User: The target is an excisionase-family DNA-binding protein from Selenomonadaceae: MKIMLGKIRAENNLTQQEVADMIGISLRMYQRLECAESNGSIKIREKISDLFKISSDKLFLKVKDIRKDESSMITTNKKLYDVDEFCTQVLNNKISKSTIYAKIKTGEIKAIKIGRKPLIPAWFVEELLTSHNI

The starting minibinder is: SDEDDELEIILAQIIAIIAAVFKSIKKVQAKIKKLQQQLQKAGGKGGKKTKKKEQELQKLKQRLARLRRIAARLIARAKKIRAKLAA

Predicted starting complex, target first:
């Protein structure tokens, strides 16, 4: 496993063939991506990033660089954020919790509501940070 | 509980992947329909162009079958997780 992509795929219980089918490329082309024999086109990298909800920069990190990125991912490698975590760790208390709850209700902030507990997916947080320089 | 919180995270991930699989199914179905229309207009005439399109159609049908099996597997896993969370 030469890049992070292979680990992420395996953690999601997907074969290389299955991911290749989902993004619309050949098995051989997908295998070249996982082995770092190809970087893939921008379009292919975006499809993989969208599939796993993880930035292409993190997916294409080499295995030996995983310790550095894994340390960062461990501190922010949550798959879901509660409102307190989103407020403090992502927004640095610049937006109140009641504003966050209101924006979840309107759909401006993406959240998965499990019982009464709204949880904000890490992919939304990552997209927000890369798109709006937060 | 911590176990329930982990299961809810896994469920959310599976649901997102299921959505991506159905999006891919739609795209593959559209390509199949387009190729079938092109082959129908050719009137079944032989030739290298028609044979290549027939081979591409077969590959797309195989991909569609694999995508449907992935969706079924993920839906079944999601149902098991929901049952654990409901218990």
């Amino acid at each position: 496993m030469k890049i992070m992509l292979g680990k992420i795929r395996a953690e999601n219980n997907l074969t290389q063939q299955e991911v290749a089918d989902m993004i619309g490329i050949s098995l051989r082309m997908y295998q070249r991506l996982e082995c770092a024999e190809s970087n893939g086109s921008i379009k292919i990298r975006e499809k993989i990033s969208d599939l796993f909800k993880i930035s292409s920069d993190k997916l294409f990190l080499k295995v030996k660089d995983i310790r550095k990125d894994e340390s960062s991912m461990i501190t922010t490698n949550k798959k879901l954020y509660d409102v307190d975590e989103f407020c403090t760790q992502v927004l640095n208390n610049k937006i109140s919790k009641s504003t966050i709850y209101a924006k979840i209700k309107t759909g401006e902030i993406k959240a998965i509501k499990i019982g009464r507990k709204p949880l904000i997916p890490a992919w939304f947080v990552e997209e927000l940070l890369t798109s709006h320089n937060i | 509980s911590d176990e329930d919180d982990e299961l809810e995270i896994i469920l959310a991930q599976i649901i997102a992947i299921i959505a991506a699989v159905f999006k891919s199914i739609k795209k593959v179905q559209a390509k199949i329909k387009k190729l079938q229309q092109q082959l129908q207009k050719a009137g079944g005439k032989g030739g290298k162009k028609t044979k290549k399109k027939e081979q591409e159609l077969q590959k797309l049908k195989q991909r569609l079958a694999r995508l449907r099996r992935i969706a079924a597997r993920l839906i079944a896993r999601a149902k098991k997780i929901r049952a654990k969370l409901a218990a």

Where do they meet?

Advisor: Both binder helices lie against a largely helical patch, with nonpolar side chains around target Met22 and arginines pairing with target Glu18 and Asp21. All structures and outcomes here are computed predictions, untested by experiment.

User: Binder Arg77, in the second helix, grazes target Asn12 and Asn13. True or false: Arg77Thr would favor binding.

Advisor: False; it is predicted to disfavor binding strongly. No reliable pose emerges, which such faint contacts don't explain.

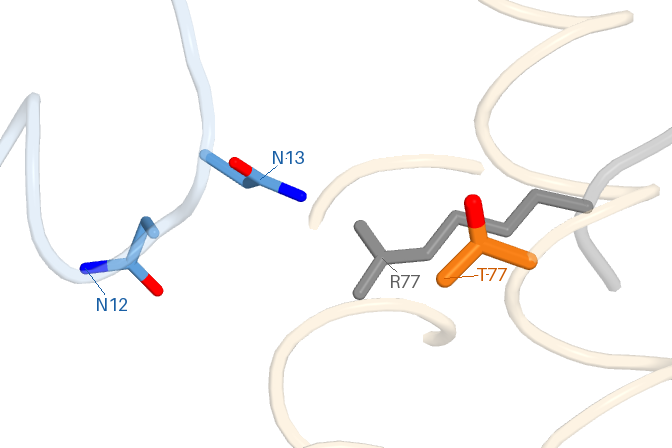
Arg77Thr near target Asn12 and Asn13, with the old side chain gray, the new orange and target residues blue. Dashes in these pictures mark polar contacts in a single prediction; the description keeps to bonds found in a majority of the models.

User: Binder Arg63 forms a salt bridge with target Asp21, touches Gly24 and hydrogen-bonds to Ile25's backbone. Does Arg63Gln hurt or help?

Advisor: It hurts predicted binding. Glutamine touches target Asp21 and bonds to its backbone, but probably lacks the charge and reach for the rest.

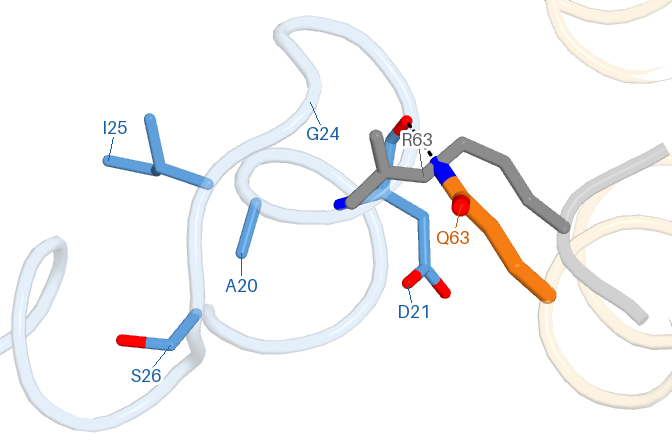
Arg63Gln near target Asp21, Gly24 and Ile25.

User: Binder Ala16, in the first helix, has no steady contact. How does Ala16His compare with the parent sequence, the best so far?

Advisor: It is predicted to far outperform it, and is carried forward. The pose shifts, and histidine hydrogen-bonds to the backbones of target Asp50 and Leu51 while resting against Lys53, likely adding an anchor beyond alanine's reach.

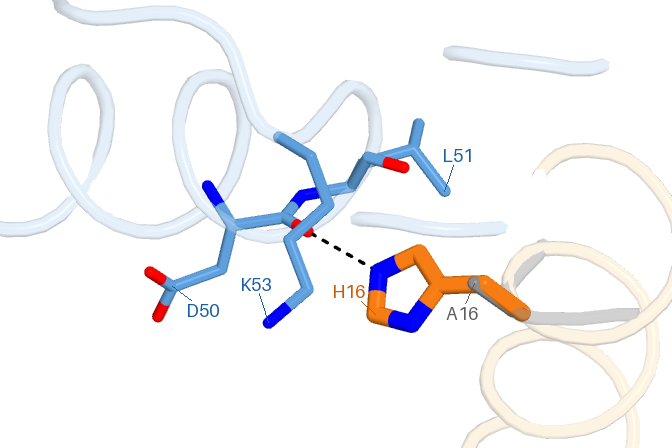
Ala16His near target Asp50, Leu51 and Lys53, with the old binder overlaid on the new pose.

User: Binder Arg77 still brushes target Asn12 and Asn13. Does Arg77Met make a better binder?

Advisor: No, a far worse one in the prediction. Methionine grazes target Asn13, the pose moves, and binder Arg63 loses its salt bridge and its hold on target Gly24 and Ile25. New contacts with target Leu80 and Asp21's backbone apparently don't compensate.

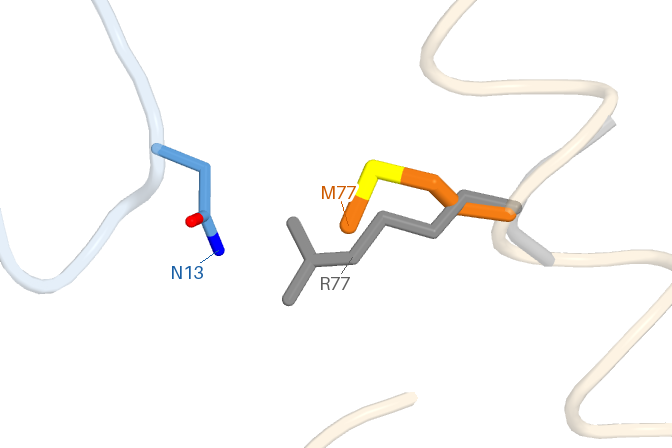
Arg77Met near target Asn13.

User: True or false: Arg63Thr, replacing the arginine that spans target Asp21, Gly24 and Ile25, would favor binding.

Advisor: False; it is expected to disfavor binding. In a shifted pose, threonine touches only target Asp21, again suggesting that length and charge matter.

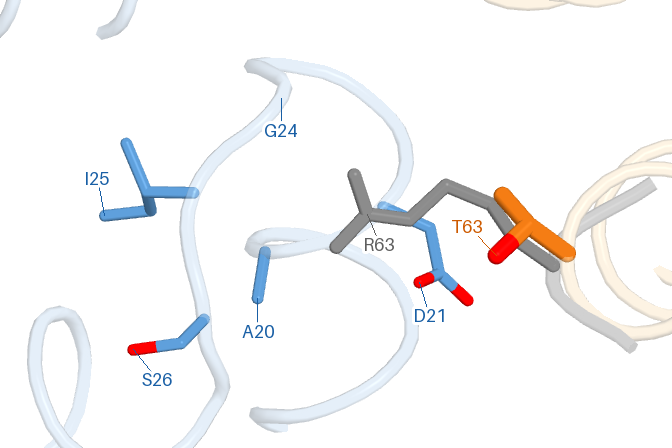
Arg63Thr near target Asp21, Gly24 and Ile25.

User: Does Arg77Asp, at that light contact with target Asn12 and Asn13, hurt or help?

Advisor: It greatly hurts predicted binding, leaving no dependable pose. Threonine, methionine and aspartate all remove a positive charge, which may complement this acidic patch.

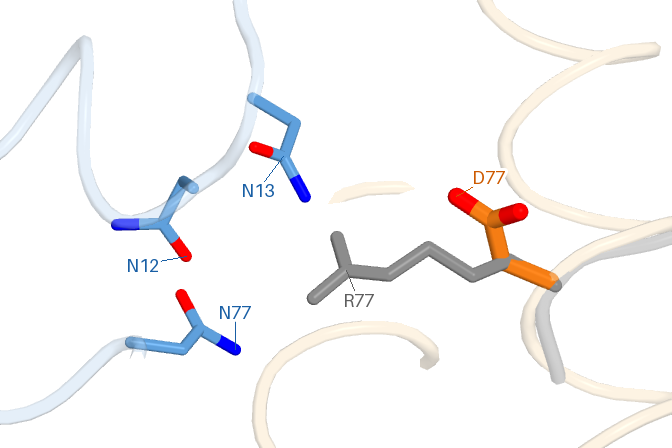
Arg77Asp overlaid on the earlier pose, near target Asn12, Asn13 and Asn77.

User: Evaluate Glu6Gln, Gln13Arg and Leu67Val together. Binder Glu6 has no steady contact, Gln13 grazes target Asn12, Leu51 and Phe52, and binder Leu67 touches target Asp21 and Met22.

Advisor: They probably underperform the parent sequence by far. Binder Gln6 stays free, Arg13 brushes target Glu11 and Asn12, and binder Val67 keeps only target Asp21. As the pose shifts, binder Ile17 also leaves target Met22, and binder Arg63 loses its salt bridge and backbone bond. No single change can be blamed.

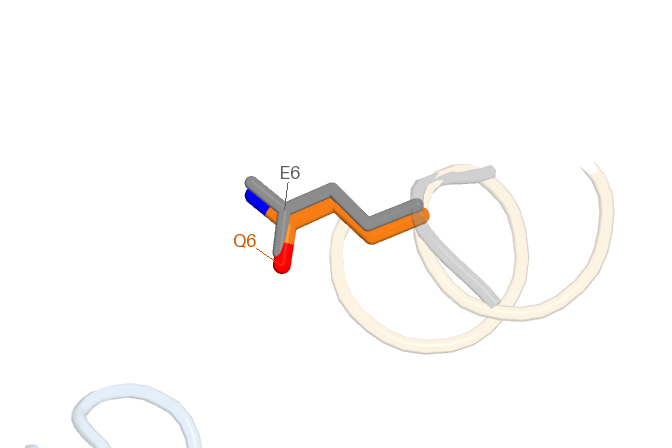
Glu6Gln, with no target residue close enough to draw.

User: Binder Ile17 sits against target Asn12, Leu14 and Met22. Does Ile17Thr make a better binder?

Advisor: No, it is predicted to be far worse, with no convincing placement. A smaller, polar side chain probably suits this greasy surface poorly.

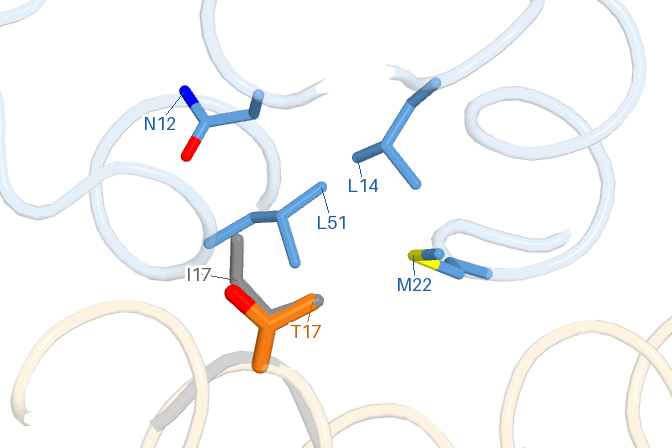
Ile17Thr overlaid on the earlier pose, near target Asn12, Leu14 and Met22.

User: Binder Arg73 pairs with target Glu18 and hydrogen-bonds to Asn13's backbone. True or false: Arg73Leu would favor binding.

Advisor: False; modelled binding suffers greatly, and the pose becomes uncertain. The likely reason is that leucine can supply neither polar interaction.

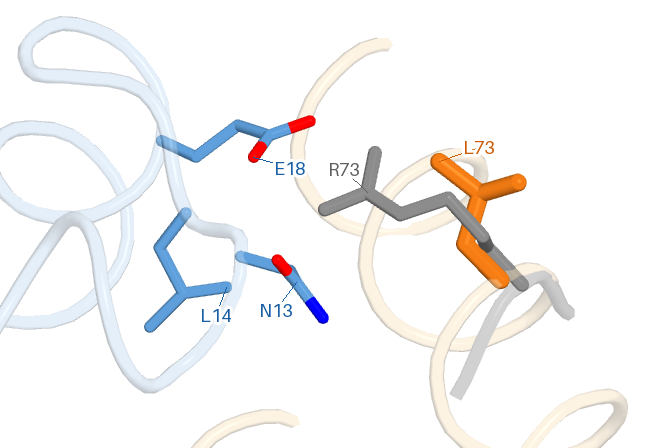
Arg73Leu overlaid on the earlier pose, near target Asn13 and Glu18.

User: Binder Gln13 skims the target, Arg66 touches target Gln17 and pairs with Asp21, and binder Leu67 meets target Asp21 and Met22. Do Gln13Lys, Arg66Tyr and Leu67Ile together hurt or help?

Advisor: They hurt predicted binding severely, giving no trustworthy pose. Losing the salt bridge may contribute, but this step doesn't isolate it.

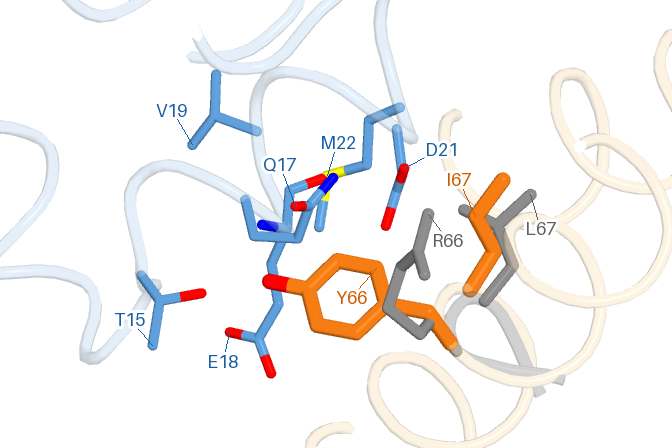
Arg66Tyr and Leu67Ile overlaid on the earlier pose, near target Gln17, Asp21 and Met22.

User: Evaluate Ile17Phe, where isoleucine contacts target Asn12, Leu14 and Met22.

Advisor: It probably outperforms the parent sequence, and replaces it. Phenylalanine keeps those contacts and adds target Leu51 and Phe52, seemingly filling the hydrophobic patch better, although binder Ile70 loses target Met22.

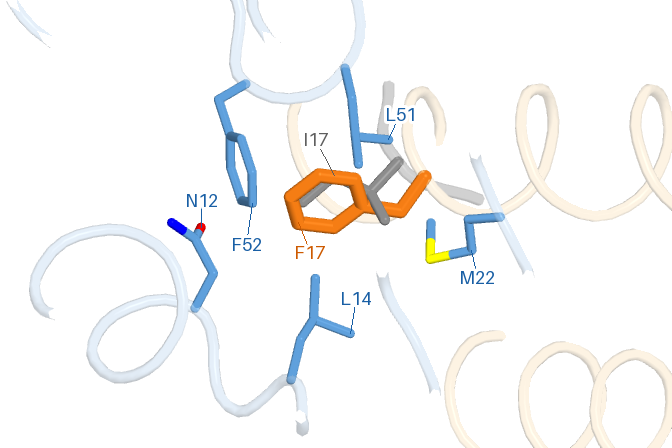
Ile17Phe near target Leu14, Met22, Leu51 and Phe52.

User: Binder Ser24 touches target Met22 and hydrogen-bonds to its backbone. Does Ser24Ala make a better binder?

Advisor: No, predicted binding is about the same, so serine stays. Alanine still touches target Met22, suggesting the hydrogen bond adds little.

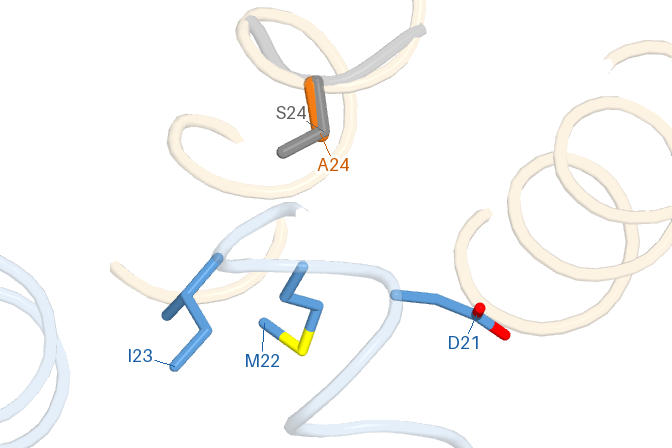
Ser24Ala near target Asp21, Met22 and Ile23.

User: Binder Asp4 and Val28 lack steady contacts, while Ile70 touches target Glu18. True or false: Asp4Thr, Val28Thr and Ile70Leu together would favor binding.

Advisor: True, as predicted, and all three carry forward. Neither threonine engages the target, while leucine reaches target Glu18 and Met22 in a shifted pose. Binder Ser24's hydrogen bond moves to target Asp21's backbone, and binder Arg66 no longer nestles against that aspartate, though their salt bridge persists. Covering the methionine may explain the gain, but leucine isn't tested alone.

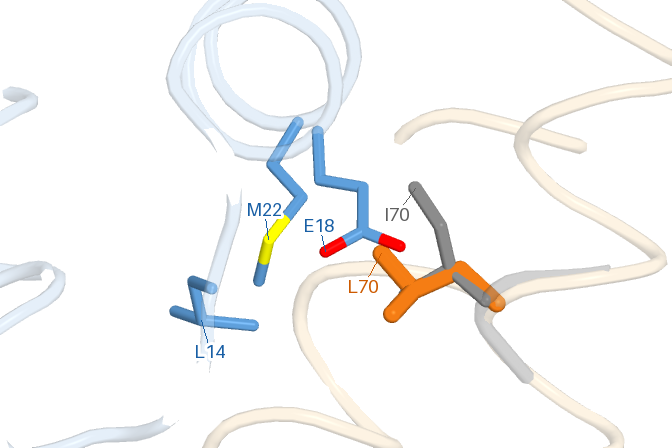
Ile70Leu near target Leu14, Glu18 and Met22.

User: Binder Ala20 just reaches target Met22 and Leu51. Does Ala20Met hurt or help?

Advisor: Neither, in the prediction, so alanine stays. Methionine leans on target Leu51, and binder Ser24's bond returns to target Met22's backbone, with no evident net benefit.

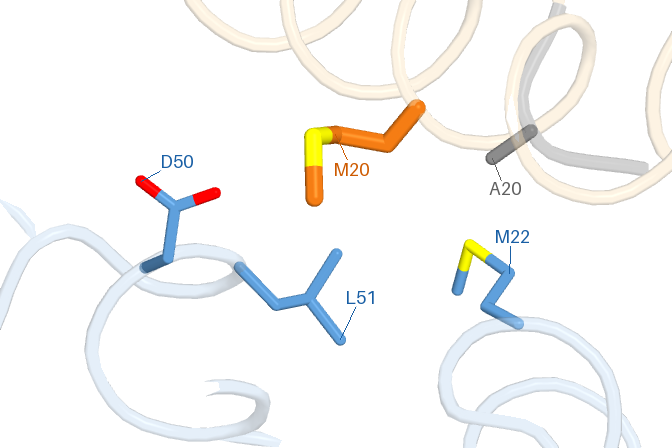
Ala20Met near target Met22, Asp50 and Leu51.

User: Evaluate Glu6Arg, Ala12Ile and Arg63His together. Binder Glu6 and Ala12 have no steady partners, while Arg63 holds target Asp21, Gly24 and Ile25.

Advisor: They probably underperform the parent sequence. Binder Arg6 stays free, Ile12 reaches target Ile112, and binder His63 touches and hydrogen-bonds to target Asp21 alone. Binder Ser24 and Leu67 stop packing against target Met22, though the serine bonds to its backbone. Losing Arg63 is a plausible cause, given the earlier single changes there.

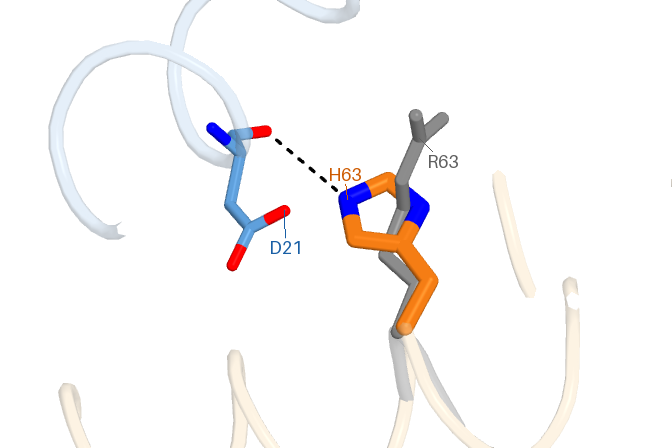
Arg63His near target Asp21.

User: Binder Val21 rests on target Met22. Does Val21Ala make a better binder?

Advisor: No, computed binding is about the same, so valine stays. The pose shifts, but alanine still meets target Met22, which apparently suffices.

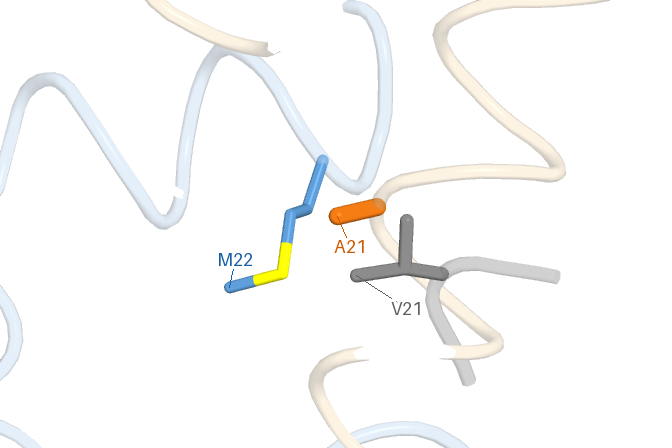
Val21Ala near target Met22.

User: Which design comes out best?

Advisor: The one with Asp4Thr, Ala16His, Ile17Phe, Val28Thr and Ile70Leu, which has a confidently modelled interface and is predicted to bind far better than the start: SDETDELEIILAQIIHFIAAVFKSIKKTQAKIKKLQQQLQKAGGKGGKKTKKKEQELQKLKQRLARLRRLAARLIARAKKIRAKLAA

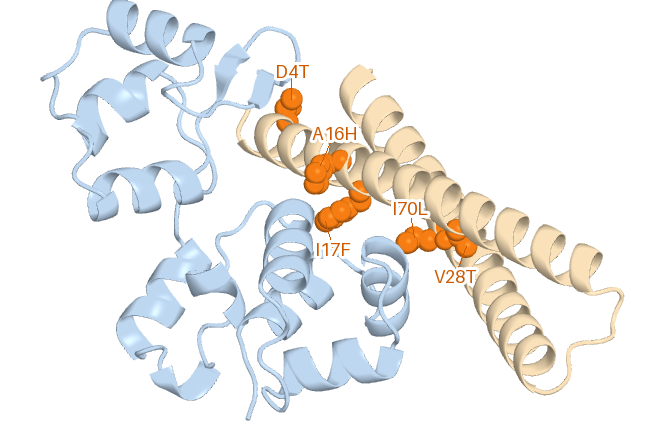
The final complex, with the target pale blue, the binder pale orange and changed side chains as orange spheres.

User: What does this target want from a binder?

Advisor: The predictions favor a hydrophobic center with polar anchors around it. On the binder's first helix, that means histidine at 16 for the backbones of target Asp50 and Leu51, and a large nonpolar ring at 17 for target Leu14, Leu51 and Phe52. On the second, leucines at 67 and 70 cover target Met22, though neither position is varied alone. Arginines at binder positions 63, 66 and 73 pair with target Asp21 and Glu18, and arginine is favored at 77 despite its slight contact.

Binder positions 20, 21 and 24 tolerate the changes tried. The predictions argue against a small polar residue at 17 and against giving up the arginine at 63, 73 or 77.